Ribosomal protein bS20 is a hard surface to grip. It is a bacterial protein that binds ribosomal RNA, and its long helices are studded with lysine and arginine. Oily side chains are scattered among those charges, with a few acids in between. A binder has to satisfy charged and greasy neighbors side by side, on a rounded surface with no deep pocket to fill.

The target is small ribosomal subunit protein bS20, and the binder is a nanobody. Every structure and every outcome below was computed, not measured in a laboratory. Residues are numbered sequentially along each chain as shown.

Target sequence: MANTKQAKKRVRQAEKHRQHNASMRSMLRTYIKKVAAAITTGDQQVALSALREATPVIDSMVNKKIIHRNKAARHKSRLTAHIKKMGEQSSAAASK

Starting nanobody: QVQLQESGGGLVQPGGSLRLSCTASESISSFRAIGWYRQISGKERELVARIFSSVGLIDYSDSVKGRFTITRDNTKNTVYLQMNSLKRGDTAVYYCNAILLRNGELSPIWGQGTQVTVSS

The starting nanobody had no confidently predicted placement on the target, so its contacts could not be read. Each candidate below is compared with the parent sequence, meaning the best design up to that point.

## Arg50Ile + Pro108Gln

Arg50 sits in the nanobody's second CDR loop and Pro108 in its third. With no reliable placement for the parent sequence, neither had a contact that could be described. The candidate ranked lower in the predictions, and the parent sequence stayed as it was. It had no dependable placement either, so the contacts cannot explain the drop or divide it between the two changes.

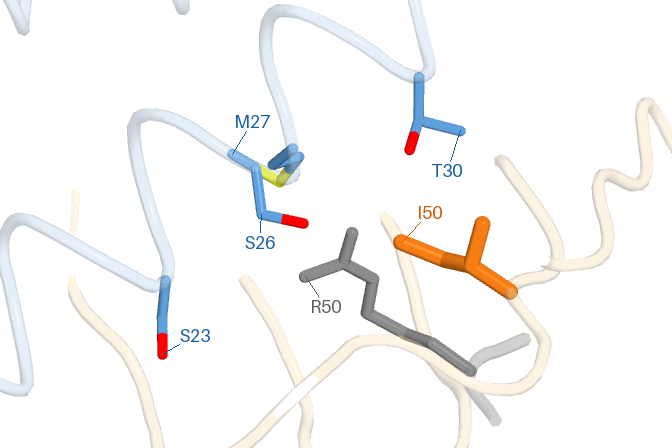
Close-up of Arg50Ile, with the old side chain in gray, the new one in orange and target residues Ser23, Ser26, Met27 and Thr30 in blue. These views use one predicted model apiece and draw its polar contacts as dashes; the description keeps to bonds found in a majority of the models.

## Ile99Phe

Ile99 is in the third CDR loop, and its contacts were equally unreadable in the parent sequence. Phenylalanine keeps the oily character but adds a bulky aromatic ring. This change was predicted to impair binding and was not kept. The nanobody still had no confident placement. The extra size may have been hard to accommodate, but no contacts are available to test that idea.

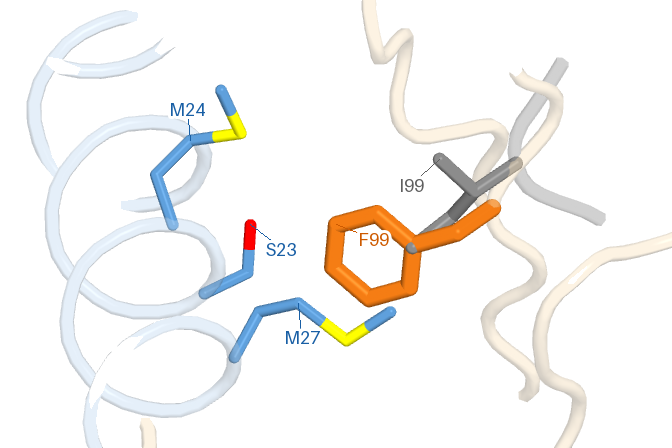
Close-up of Ile99Phe near target residues Ser23, Met24 and Met27.

## Ile58Thr

Ile58 lies toward the end of the second CDR loop, again with no readable contacts. Threonine is similar in width but more polar. The change was predicted to be strongly beneficial, and Thr58 was carried forward. The nanobody now had a confident placement on the helices, yet Thr58 itself made no steady contact with the target. The contacts therefore do not explain the gain.

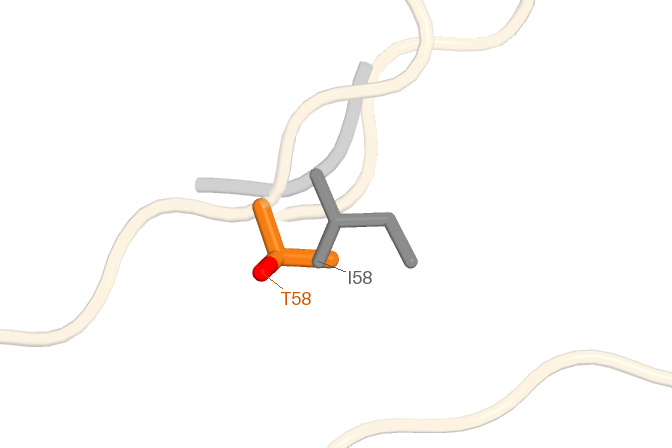
Close-up of Ile58Thr, where no target residue is close enough to be drawn.

## Arg32Tyr + Ser54His + Gly104Asp

In the new parent sequence, Arg32 of the first CDR loop formed a salt bridge with the target's Glu53 and a side-chain hydrogen bond to that residue's backbone. Ser54 hydrogen-bonded to Glu53 and packed against it. Gly104, in the third loop, used its backbone to hydrogen-bond to Ser60 of the target.

With all three replaced, the candidate ranked far lower and was dropped. The confident placement was gone. Tyrosine cannot form a salt bridge with Glu53, which may have contributed, but the three changes cannot be separated.

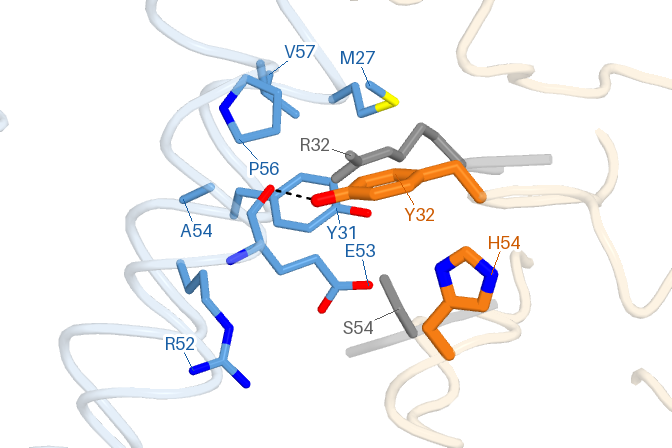
Close-up of Arg32Tyr and Ser54His near target residues Met27, Tyr31, Glu53 and Val57.

## Asp59Ser

Asp59, in the second CDR loop, hydrogen-bonded to the target's Thr30 and packed against it. Replacing it was predicted to be severely deleterious, so aspartate stayed. No confident placement survived. This was a single change, so the loss belongs to it. Serine is shorter and lacks the negative charge, which probably makes it a poorer partner for this lysine-rich surface.

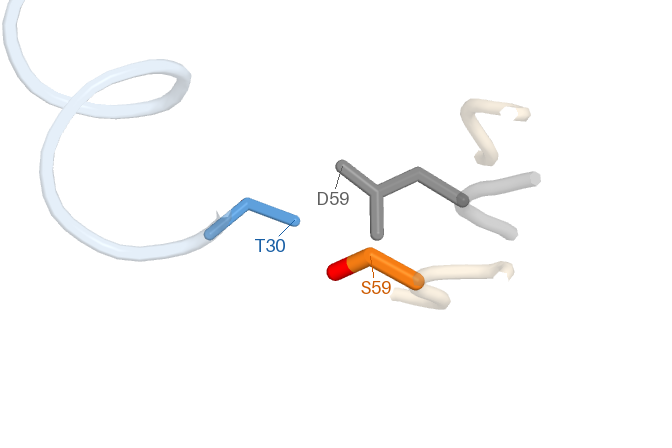
Close-up of Asp59Ser beside target residue Thr30.

## Val55Tyr + Asp59Asn

Val55 packed on the target's Tyr31 and Lys34, while Asp59 held Thr30 as before. This pair was predicted to impair binding, and the parent sequence was retained.

Tyr55 actually gained contacts: hydrogen bonds to the backbone of Val46, Ser49 and Ala50, another to Ser49, and packing on Ser49 and Ala50. Asn59, however, kept only a faint touch on Thr30. Elsewhere, the nanobody's Arg45 lost its hydrogen bond to Gln19, and Arg50 lost one to the backbone of Ser26. Losing the charge at position 59 may have outweighed the gains at 55, though the pair was never split.

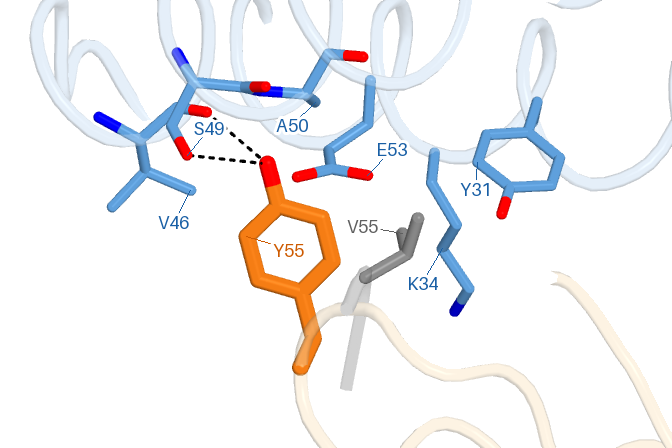
Close-up of Val55Tyr near target residues Tyr31, Lys34, Ser49, Ala50 and Glu53.

## Phe52Ala + Val55Lys

Phe52, in the second CDR loop, packed on the target's Met27, Thr30 and Tyr31. Val55 packed on Tyr31 and Lys34. Together the changes were predicted to improve binding, and both were carried forward.

The direct contacts shrank: Ala52 packed only on Tyr31, and Lys55 made light contact with Ser49 and Glu53. Meanwhile, the nanobody's Arg50 began packing on Thr30, and Arg32 gained a backbone hydrogen bond to Tyr31. The smaller alanine may have made room for these neighbors, but the two changes were not tested apart.

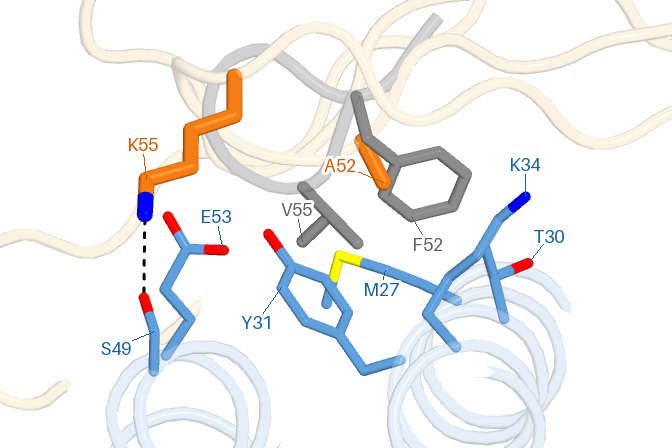
Close-up of Phe52Ala and Val55Lys near target residues Met27, Thr30, Tyr31, Lys34 and Glu53.

## Ala52Met + Lys55Ser + Leu106Arg

Ala52 packed on Tyr31, and Lys55 lightly touched Ser49 and Glu53. Leu106, in the third CDR loop, packed on the target's Met24, Met27, Ser60 and Met61, and its backbone hydrogen-bonded to Ser60.

The candidate ranked far below the parent sequence, which was left unchanged. Its placement was no longer confident. A charged arginine is likely a poor substitute for leucine among methionines, although the other two changes may share the blame.

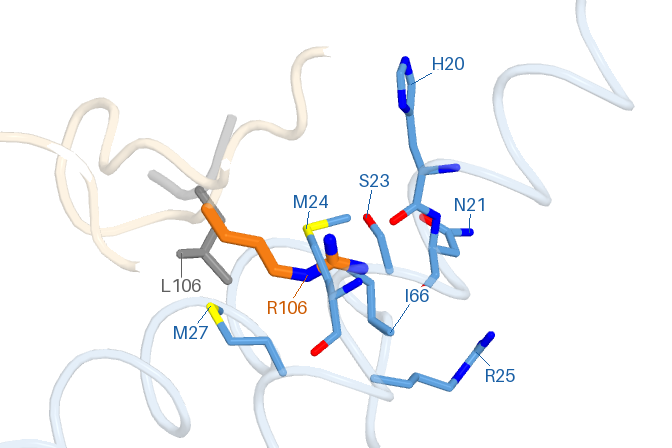
Close-up of Leu106Arg, laid onto the parent's pose, near target residues Met24, Met27 and Arg25.

## Glu105Gln + Leu106Phe

Glu105 formed a salt bridge with the target's Lys64, next to Leu106 in its methionine-rich patch. Changing both was predicted to impair binding severely, and neither was kept. Again the confident placement disappeared. Glutamine has no charge to pair with Lys64, a plausible part of the loss, but the bulkier phenylalanine arrived at the same time.

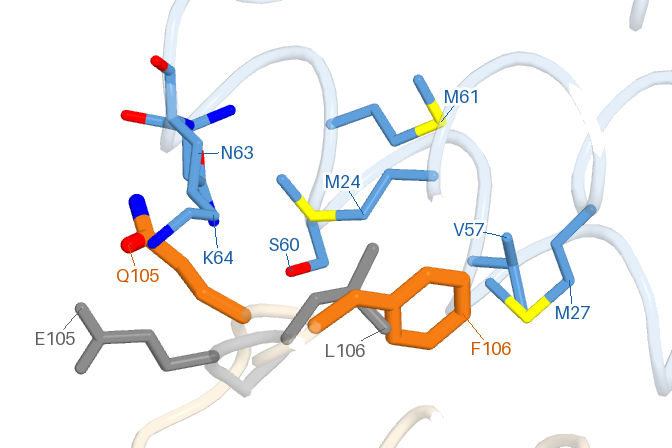
Close-up of Glu105Gln and Leu106Phe, laid onto the parent's pose, near target residues Met24, Met27, Met61 and Lys64.

## Lys55Ile

Lys55 made only light contact with the target's Ser49 and Glu53. Changed on its own to isoleucine, it was predicted to be deleterious, and lysine remained. Ile55 packed on Lys34 instead. The nanobody's Glu44 also moved out of an unfavorable approach to the target's Glu15, yet that did not rescue the candidate. Giving up a positive charge near Glu53 is one possible reason.

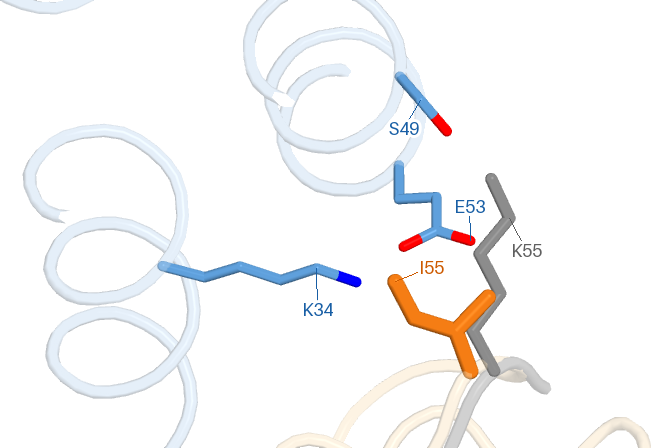
Close-up of Lys55Ile near target residues Lys34, Ser49 and Glu53.

## Ser54Thr + Asp59Pro + Ile99Val

Ser54 now only grazed Glu53. Asp59 hydrogen-bonded to Thr30, packed on it and formed a salt bridge with the target's Lys33. Ile99 packed on Ser23, Met24 and Met27.

This trio ranked far lower, and the parent sequence stood. No confident placement remained. Proline cannot replace the charge that aspartate offers Lys33, which likely hurt, but the contributions of the other two changes are unknown.

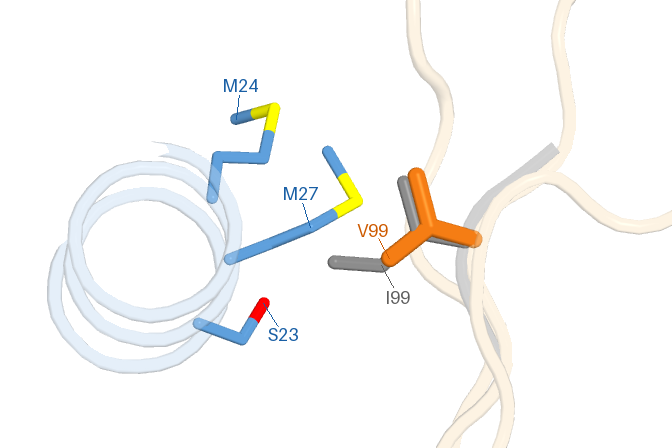
Close-up of Ile99Val, laid onto the parent's pose, near target residues Ser23, Met24 and Met27.

## Arg32Tyr + Ser53Glu + Asp59Tyr

Arg32 hydrogen-bonded through its backbone to Tyr31 and through its side chain to the backbone of the target's Glu53. The nanobody's Ser53 made a backbone hydrogen bond to Tyr31, packed on it, and hydrogen-bonded to the target's Glu53. Asp59 still held Thr30 and Lys33.

The combination was predicted to be strongly deleterious and was discarded, with no confident placement left. Putting a glutamate near the target's own Glu53 may have caused repulsion, but no single change can be held responsible.

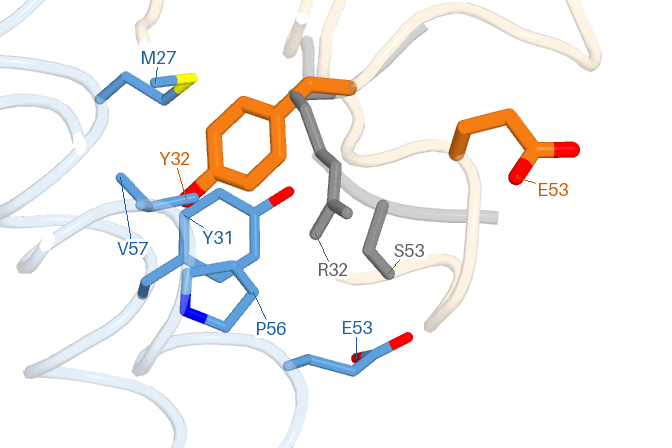
Close-up of Arg32Tyr and Ser53Glu, laid onto the parent's pose, near target residues Met27, Tyr31 and Glu53.

## Pro108Ser

Pro108, in the third CDR loop, packed on the target's His20 and Met24. The serine candidate ranked lower, so proline was kept. Ser108 still packed on His20, and it added a backbone hydrogen bond there and another hydrogen bond to Ser23. What it lost was the packing on Met24. Serine is smaller and more polar, so it probably suits that methionine less well.

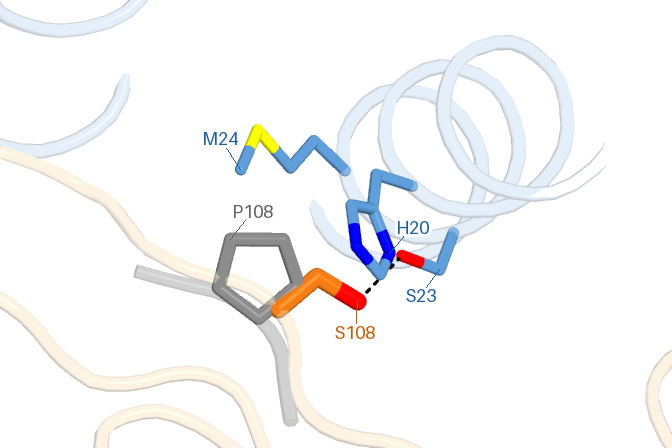
Close-up of Pro108Ser near target residues His20, Ser23 and Met24.

## Ala52Pro + Thr58Ile + Leu106Glu

Ala52 packed on Tyr31, Thr58 now made a backbone hydrogen bond to the target's Lys34, and Leu106 sat among the methionines. Thr58Ile restored the starting residue.

Binding was predicted to be severely impaired, and all three changes were rejected. The placement lost its confidence. A negatively charged glutamate is a likely mismatch for the oily patch around Leu106, though this candidate cannot isolate that effect.

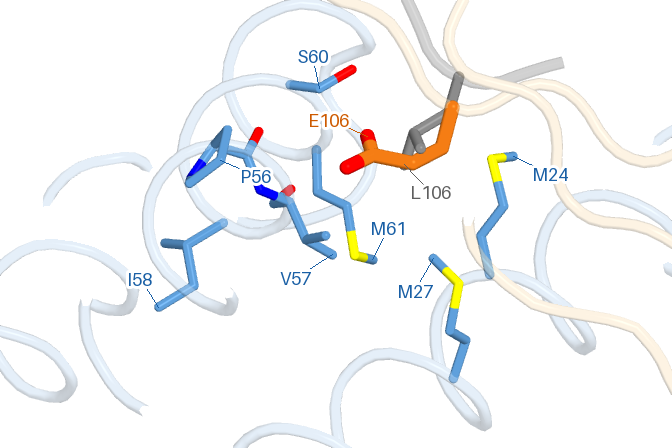
Close-up of Leu106Glu, laid onto the parent's pose, near target residues Met24, Met27, Val57 and Met61.

## Leu57Ile + Gly104Val + Pro108Ile

Leu57, in the second CDR loop, packed on Lys34. Gly104 made its backbone hydrogen bond to Ser60, and Pro108 packed on His20 and Met24.

This candidate ranked far lower and was not adopted. The nanobody settled in a different pose: Ile57 had no steady contact, Val104 packed on Leu28, and Ile108 packed on Ile39, Leu79 and His82, with a backbone hydrogen bond to His82. The contacts do not show which change caused the shift.

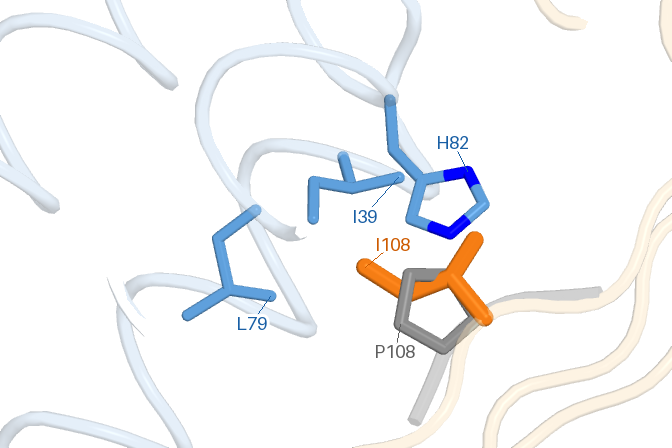
Close-up of Pro108Ile, with the old binder laid onto the new pose, near target residues Ile39, Leu79 and His82.

## Arg32Gln + Leu57Met

Arg32 held Tyr31 and the backbone of Glu53, and Leu57 packed on Lys34. The pair was predicted to be neutral, so the parent sequence was not replaced.

Gln32 kept the backbone hydrogen bond to Tyr31, added another hydrogen bond to that residue and packed on Met27. Met57 packed on both Tyr31 and Lys34. Against this, the backbone hydrogen bond from Leu106 to Ser60 was lost. Gains and losses may simply have balanced.

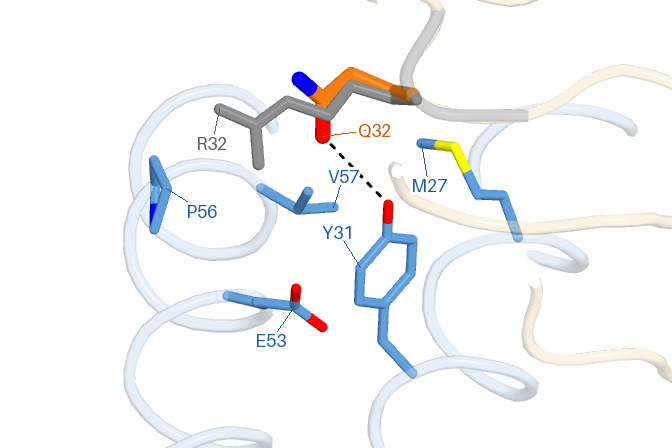
Close-up of Arg32Gln near target residues Met27, Tyr31 and Glu53.

## Ser54Arg + Lys55Ile + Leu57Met

Ser54 grazed Glu53, Lys55 lightly touched Ser49 and Glu53, and Leu57 packed on Lys34. Together these changes were predicted to improve binding, and all three were carried forward.

Arg54 packed on Glu53 and formed a salt bridge with it. Ile55 packed on Tyr31, Lys34, Ala50 and Glu53, with a backbone hydrogen bond to Lys34. Met57 packed on Thr30, Lys33 and Lys34. The nanobody's Arg32 also regained its salt bridge with Glu53. Since Lys55Ile alone had ranked lower, its new company seems to matter; Arg54 may supply the positive charge that Lys55 took away.

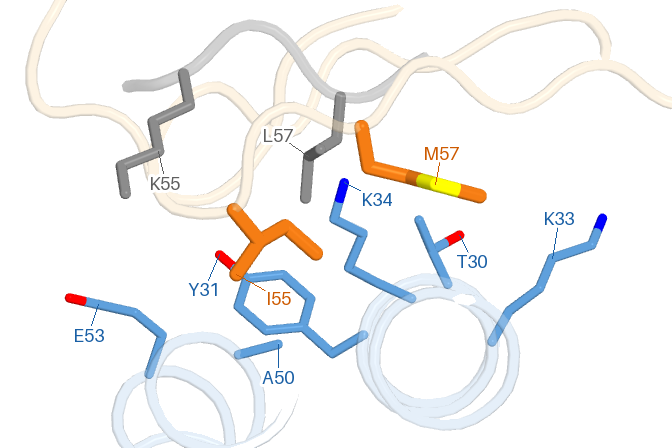
Close-up of Lys55Ile and Leu57Met, with the old binder laid onto the new pose, near target residues Tyr31, Lys33, Lys34 and Glu53.

## What this target wants from a binder

The last candidate was the best overall. It differs from the start by Phe52Ala, Ser54Arg, Val55Ile, Leu57Met and Ile58Thr, and it was predicted to bind far better.

Final nanobody: QVQLQESGGGLVQPGGSLRLSCTASESISSFRAIGWYRQISGKERELVARIASRIGMTDYSDSVKGRFTITRDNTKNTVYLQMNSLKRGDTAVYYCNAILLRNGELSPIWGQGTQVTVSS

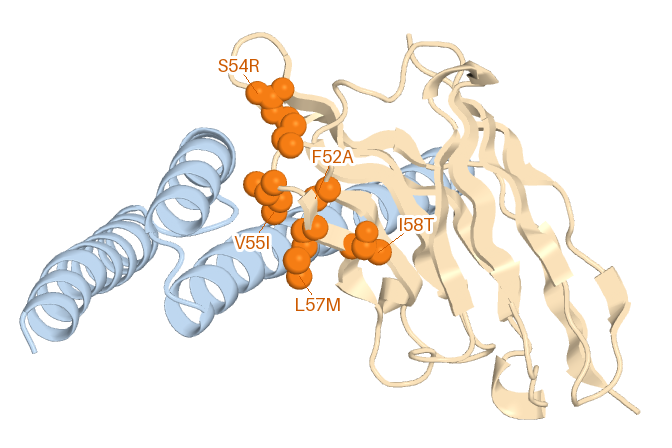
The whole final complex, with the target in pale blue, the binder in pale orange and the side chains that differ from the start as orange spheres.

The predictions favor matching charge with charge and oil with oil. Aspartate at 59, facing Thr30 and Lys33, has the firmest support: serine alone was very damaging, and every combination that replaced the aspartate ranked lower. Glu105 plausibly plays a similar role opposite Lys64, though it was only changed alongside Leu106.

Around the target's Glu53, positive charge looks useful. Arg54 supplies it in the final design, with Arg32 beside it, although glutamine at 32 was tolerated in one pairing. Ile55 and Met57 are best treated as partners of Arg54, because isoleucine at 55 did not help by itself.

The methionine patch calls for oily side chains of modest size. Leu106 fits it; arginine, phenylalanine and glutamate there all appeared in failed combinations. Ile99 and Pro108 also serve this region, and serine at 108 ranked lower on its own. A small alanine at 52 and threonine at 58 are favored too, the latter for reasons the contacts leave open. The changes to avoid are those that strip the charge from 59, put a charge at 106, or add an acid near Glu53.